# Nanobody mutations against a DUF5615 family PIN-like protein

The target is a DUF5615 family PIN-like protein from Hyphomicrobiales.

Target sequence: MRFLVDAQLPTAVARWISSRGHDAVHVSDLHLQDASDSVIWDLALRESAVIVSKDQDFADRRSRVKMGPQVVWIRIRNSRKAALLARLAEIFTEVEESLLAGETIITAR

Starting nanobody, numbered sequentially along the chain: QVQLVESGGGLVQAGGSLRLSCAASGSISSFDSMGWYRQAPGKQRELVAAILSTGTTNYADSVKGRFTLSRDNAKNTVYLQMNSLKPEDTAVYYCNVSGRGDYWGQGTQVTVSS

Co-folded model of the target and the binder:
């Protein structure tokens, strides 16, 4: 699967998702760290990529349209990089299953 | 692993043109960025231009309007057409593939004489 990790998350999140056999990049890898949400949205649509973000705005936008990229909304609170990755490792199999089932918005806690 | 083969550098007079090419072999995603960085003596390496498989392109301000980056997705090759070259464009130019990994060519010298 393809994943586009938003600027508010560490680049290590993209590296970790890729280590599971996916095609994951951080927006800074593409020189898009300062790009608008609309640019990120359109890129994810064109590349059939899942948006991974801490910001509610992508999930809100997805909920208001019938067609759009799938969104993984990261709601893991007050975590250092290592704690965030450890929590993702606990739950990401369920995230993958939800994405494969066609869920449009997946909340990761 | 990705291997990069660069060509097209050399010596040219100011106002002249050069075309750099970089072919990537190995596993490249269509999601990876391909492009060029440059480093002049005593300076930090800087982005010149990068392009996604979709054609989305980012240029350094100093080269906009003079340089054109294009990508052949079937060959995993990028081409940098450098027009209206100036002495300040003199540098070692490095091909780069960035995304799931970070891969660099060995560099090719471009020298622009006044």
């Amino acid at each position: 699967m393809r994943f586009l990790v938003d600027a508010q998350l560490p680049t290590a999140v993209a590296r970790w998702i890729s280590s599971r056999g996916h095609d994951a990049v951080h927006v800074s890898d593409l020189h898009l760290q300062d790009a608008s949400d609309s640019v990120i949205w359109d890129l994810a649509l064109r590349e059939s990529a899942v948006i991974v973000s801490k910001d509610q705005d992508f999930a809100d936008r997805r909920s208001r349209v019938k067609m759009g990229p799938q969104v993984v909304w990261i709601r893991i609170r007050n975590s250092r990089k290592a704690a965030l990755l450890a929590r993702l490792a606990e739950i990401f199999t369920e995230v993958e299953e939800s994405l494969l089932a066609g869920e449009t918005i997946i909340t990761a806690r | 692993q990705v291997q990069l083969v660069e060509s097209g550098g050399g010596l040219v007079q100011a106002g002249g043109s050069l075309r750099l090419s970089c072919a990537a072999s190995g596993s490249i995603s269509s999601f990876d960025s391909m492009g060029w960085y440059r480093q002049a003596p005593g300076k930090q390496r800087e982005l010149v231009a990068a392009i996604l498989s979709t054609g989305t392109t980012n240029y350094a301000d100093s080269v906009k309007g003079r340089f054109t980056l294009s990508r052949d997705n079937a060959k995993n090759t990028v081409y940098l057409q450098m027009n209206s070259l100036k002495p300040e464009d003199t540098a070692v130019y490095y091909c780069n593939v960035s995304g799931r990994g970070d891969y660099w060519g060995q560099g090719t010298q471009v020298t622009v004489s006044s």

All structures and changes in binding described here come from computation, not from experiment.

## The binder's CDR loops

Problem. G99P puts a rigid proline in place of the binder's flexible Gly99 in CDR3. The starting design has no reliably predicted position on the target, so the glycine's contacts are unknown. What happens to computed binding?

Solution. It goes down, and the starting design is kept. The mutant cannot be placed reliably either, so contacts offer no explanation.

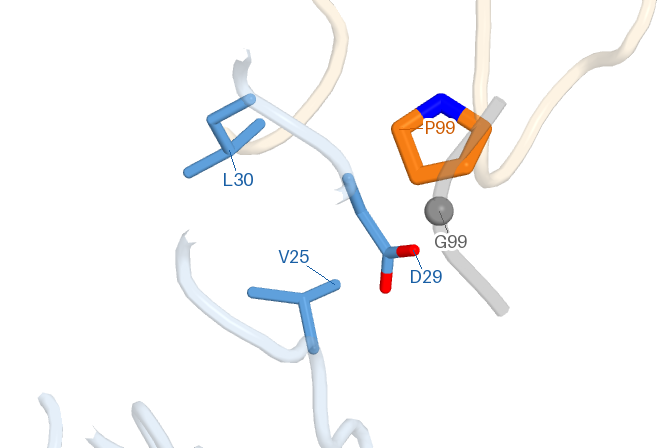
G99P with target residues Val25, Asp29 and Leu30; in close-ups the old side chain is gray, the new one orange and the target's residues blue. Throughout, dashed lines are the polar contacts of just the one model drawn; the text counts only contacts that most of the models share.

Problem. G99H gives the same glycine a polar, aromatic side chain. How does this mutant compare with the start?

Solution. Computed binding goes down. Histidine can both pack and form hydrogen bonds, but the model is too uncertain to show it doing either.

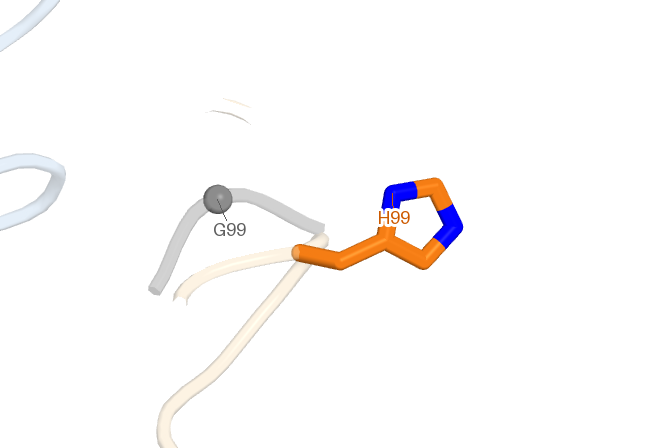
G99H, with the old binder overlaid on the new pose and no target residue near enough to draw.

Problem. In the binder's CDR2, T54L exchanges Thr54, whose partners are also unknown, for a larger, hydrophobic leucine. Does that help?

Solution. No, computed binding goes down. The binder's placement remains unresolved, and so does the cause.

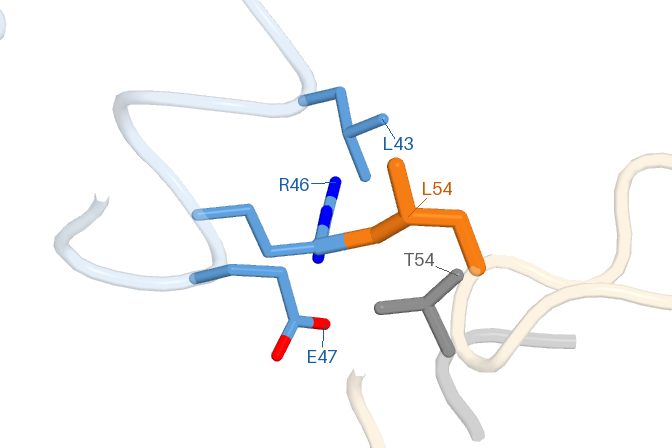
T54L with target residues Leu43, Arg46 and Glu47.

Problem. G99N replaces the binder's Gly99 with asparagine, which can adopt some of glycine's unusual backbone shapes. What is the effect?

Solution. Asparagine also sends computed binding down. There are no trustworthy contacts to inspect, but losses with such different replacements suggest that glycine's small size or flexibility matters.

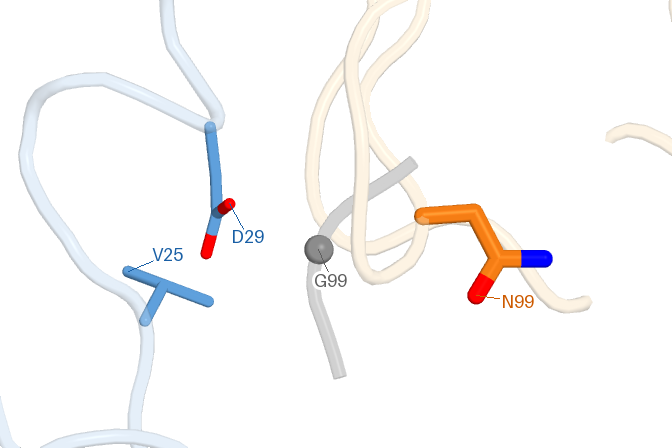
G99N with target residues Val25 and Asp29.

Problem. F31N trades the ring of the binder's Phe31 in CDR1, which has no assignable contacts, for a small amide. Which way does computed binding move?

Solution. It goes down, with the complex still poorly defined. A useful packing surface may have been removed, though this model cannot show it.

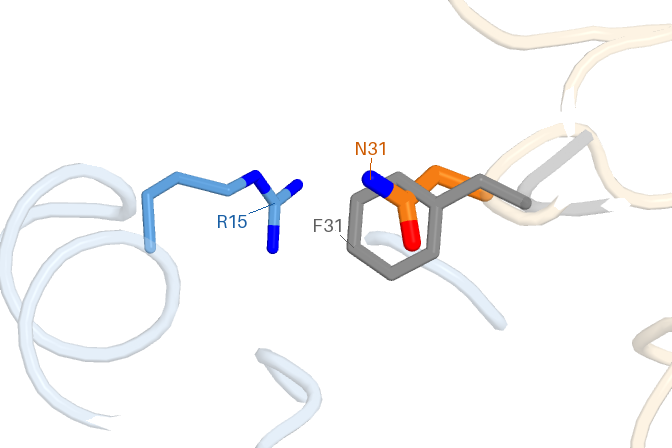
F31N with target residue Arg15, the old binder overlaid on the new pose.

Problem. T54N keeps binder position 54 polar but swaps threonine's hydroxyl for an amide. How does it fare against the start?

Solution. Computed binding goes down, again without a dependable structure. Polarity alone does not seem to be enough here, and the start remains the best design so far.

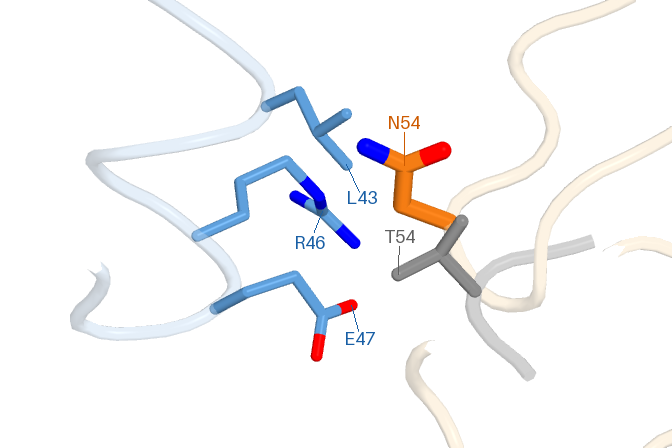
T54N with target residues Leu43, Arg46 and Glu47.

Problem. T54S keeps the hydroxyl of the binder's Thr54 but removes its methyl group. What follows?

Solution. Computed binding goes up, making this the best design so far. The binder now has a well-defined predicted position, in which Ser54 forms a hydrogen bond with the target's Glu47. Threonine has a hydroxyl too, so its methyl may crowd the site or turn that hydroxyl away from the carboxylate.

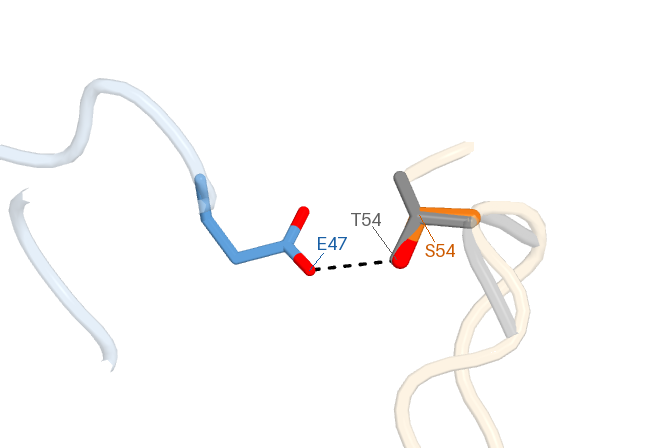
T54S with target residue Glu47, the old binder overlaid on the new pose.

## The target surface from Val25 to Leu32

Problem. With T54S in place, S33V puts valine at the binder's Ser33, a CDR1 residue that hydrogen-bonds to the backbone of the target's Asp29. What does the exchange do?

Solution. Computed binding goes up sharply, and S33V is carried forward. Val33 rests against the target's Val25, Asp29 and Leu30. Hydrogen bonds are lost elsewhere, from binder Thr56 to target Arg46 and from binder Asn58 to the backbone of target His31. Covering the hydrophobic patch formed by Val25 and Leu30 probably outweighs these losses, since polar groups can bond to water instead.

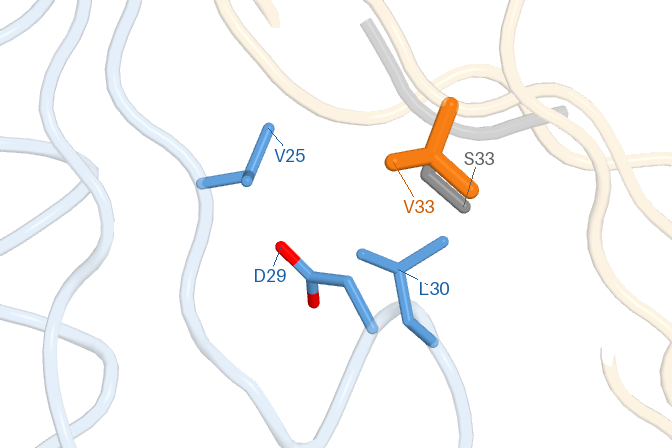
S33V with target residues Val25, Asp29 and Leu30.

Problem. Y59N shrinks the binder's Tyr59, a CDR2 residue that only grazes the target's His31. Does computed binding change?

Solution. It goes down steeply, so Tyr59 stays. Asn59 brushes His31 just as lightly, while the neighboring binder residue Asn58 regains its bond to the His31 backbone and loses its packing against target Leu32. These shifts do not readily explain so large a drop. The tyrosine may support the binder's own structure around CDR2.

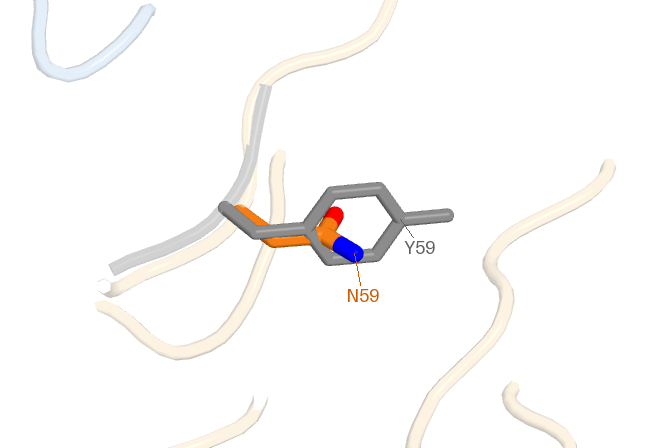
Y59N, with no target residue near enough to draw.

## Around the target's Asp23 and Arg15

Problem. D32Y places a tyrosine in CDR1 where the binder's Asp32 lies near the target's Asp23, also negatively charged. How does the mutant fare?

Solution. Computed binding goes up, and the best design so far now includes D32Y. Tyr32 makes only glancing contact with target Val25, so relief of charge repulsion is a likelier cause than packing by the ring. CDR3 may contribute too: binder Arg100 now lies against target Gly21 and hydrogen-bonds to the backbone of target His22, while binder Asp102 packs against target Arg15. Binder Asn58 loses its packing with target Leu32.

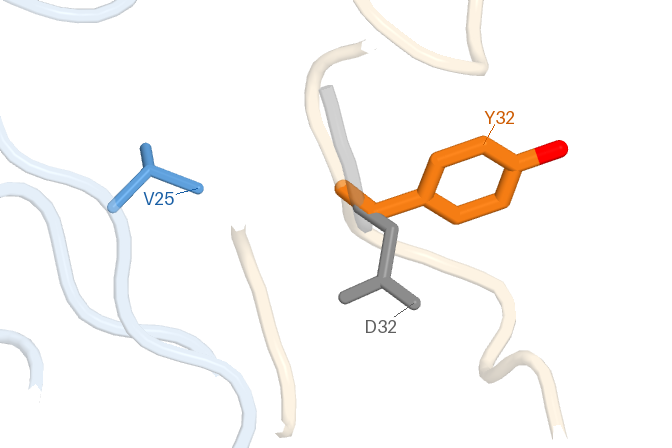
D32Y with target residue Val25.

Problem. S98Y enlarges the binder's Ser98, a CDR3 residue in faint contact with the target's Arg15, Val25 and Asp29. What does the extra bulk do?

Solution. It takes computed binding up, and the mutation is kept. Tyr98 packs against Arg15 and Asp29, and binder Arg100 adds a hydrogen bond to the backbone of target Gly21. The ring seems to fill space that serine leaves open, which may compensate for the loss of a salt bridge between binder Asp102 and target Arg15.

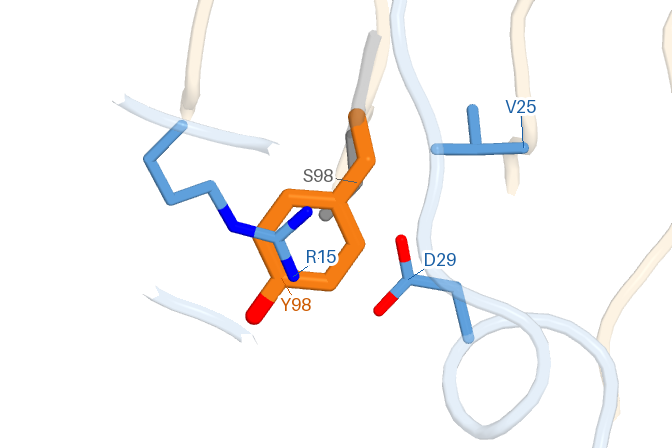
S98Y with target residues Arg15, Val25 and Asp29.

## Around the target's Glu47, Asp23 and Ser18

Problem. S54V introduces a branched, nonpolar side chain where the binder's Ser54 hydrogen-bonds to the target's Glu47. How does it compare with the best design so far?

Solution. Computed binding goes down by a wide margin. Val54 has no consistent partner on the target. New packing of binder Phe31 against target Ala49, and of binder Leu52 against target Leu43, does not make up the difference. The likely trouble is that valine has threonine's branched shape and no hydroxyl to offer Glu47.

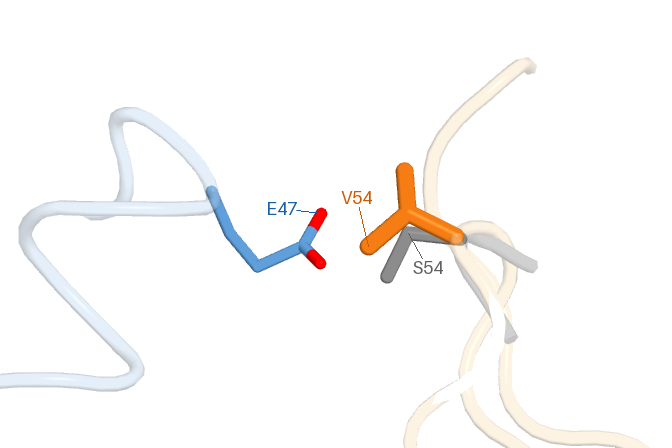
S54V with target residue Glu47.

Problem. S29D puts aspartate in CDR1 where the binder's Ser29 hydrogen-bonds to the target's Asp23. What is the result?

Solution. Computed binding goes far down, and Ser29 is retained. Asp29 still touches Asp23, but two negative charges now meet where there was a hydrogen bond. Repulsion is the probable cause, in keeping with the gain from D32Y, which removes an acid near the same target residue.

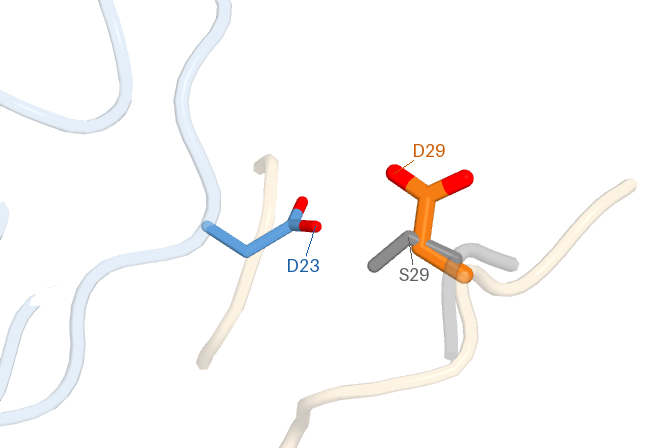
S29D with target residue Asp23.

Problem. S54M replaces the binder's Ser54, the hydrogen-bond partner of target Glu47, with a long, flexible methionine. Which way does this go?

Solution. Methionine brings computed binding down heavily. Met54 lies against Glu47 and bonds to it through its own backbone. Binder Leu52 and Thr56 gain packing with target Leu43, and binder Asn58 bonds to the backbone of target His31, but binder Arg100 loses its bond to the backbone of target His22. Added contacts evidently do not guarantee a better prediction. Together with threonine, leucine, asparagine and valine, this result suggests that position 54 needs a hydroxyl on a small, unbranched side chain.

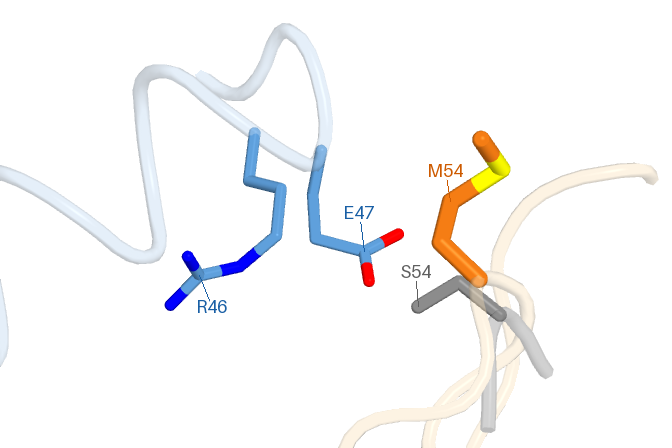
S54M with target residues Arg46 and Glu47.

Problem. F31H substitutes a smaller, more polar ring for the binder's Phe31, which now sits against the target's Arg2, Asp23, Val25 and Glu47. What happens?

Solution. Computed binding goes down greatly, and the binder can no longer be placed with confidence. Since asparagine also does worse at this position, Phe31 probably acts as an anchor, its nonpolar ring covering Val25 and the carbon portions of the charged side chains nearby.

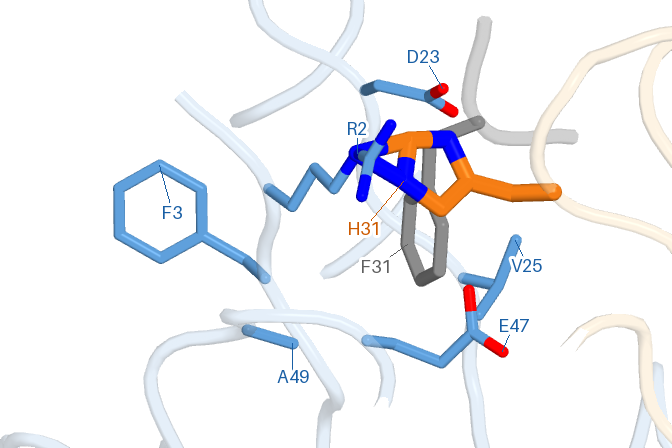
F31H with target residues Arg2, Phe3, Asp23, Val25, Glu47 and Ala49.

Problem. G99D adds an acidic side chain at the binder's Gly99, whose backbone now hydrogen-bonds to the target's Ser18. How does computed binding respond?

Solution. It goes down a long way, so Gly99 stays. Asp99 sits close to the like-charged target Asp23, which loses its hydrogen bond with binder Ser29. Binder Tyr98 trades packing against target Asp29 for packing against target Ala24, and bonds to Ser18 and the Ala24 backbone. Repulsion probably contributes, but proline, histidine and asparagine also lose to glycine in the starting design, so the loop may have little tolerance for a side chain here.

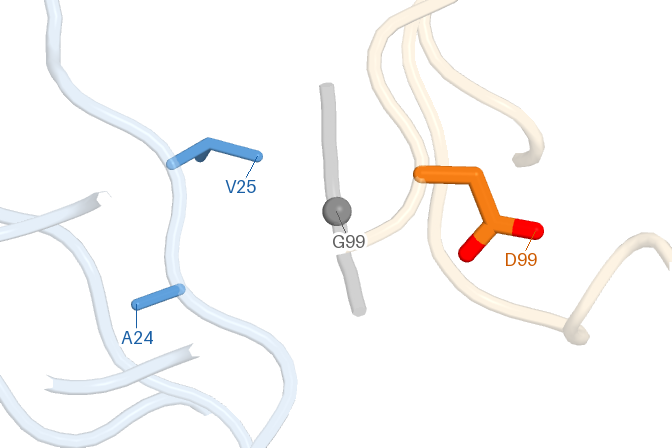
G99D with target residues Ala24 and Val25.

## The whole interface

The best design overall carries T54S, S33V, D32Y and S98Y. Its computed binding is far above that of the start, and its interface is predicted with confidence.

Final sequence: QVQLVESGGGLVQAGGSLRLSCAASGSISSFYVMGWYRQAPGKQRELVAAILSSGTTNYADSVKGRFTLSRDNAKNTVYLQMNSLKPEDTAVYYCNVYGRGDYWGQGTQVTVSS

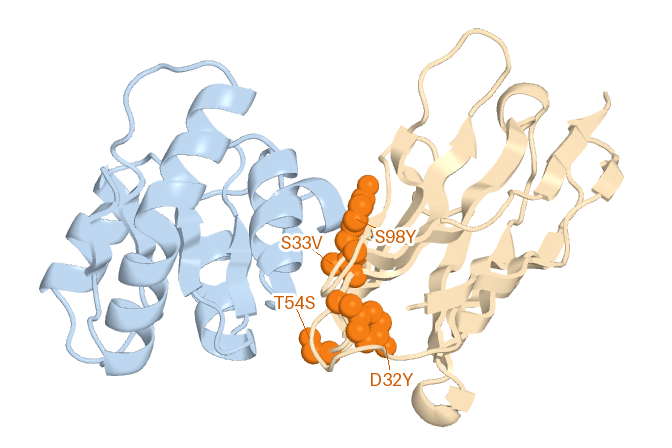
The final complex, with the target pale blue, the binder pale orange and the side chains that differ from the start as orange spheres.

The predictions favor nonpolar cover for the target's Val25 and Leu30. The binder supplies it with a phenyl ring at Phe31 and a compact hydrophobic side chain at Val33, joined by Ala50 and Leu52. Nearby, the binder's framework residue Leu47 meets target His31, and its large aromatic Tyr98 reaches target Arg15 and Asp29.

Around that patch, the models favor small hydroxyl side chains. Binder Ser29, Ser30, Ser54 and Thr56 hydrogen-bond to target Asp23, Arg2, Glu47 and Arg46 respectively, though only Ser29 and Ser54 are tested by mutation. In CDR3, glycine is preferred at position 99, where its backbone bonds to target Ser18. The binder's Arg100 bonds to the backbone of target Gly21 and His22 and forms a salt bridge with target Asp23.

The predictions argue against acidic residues at binder positions 29, 32 and 99, all near the target's Asp23. They also disfavor polar replacements for the binder's Phe31, side chains larger than serine at position 54, and asparagine in place of Tyr59, which appears to matter even though it scarcely meets the target.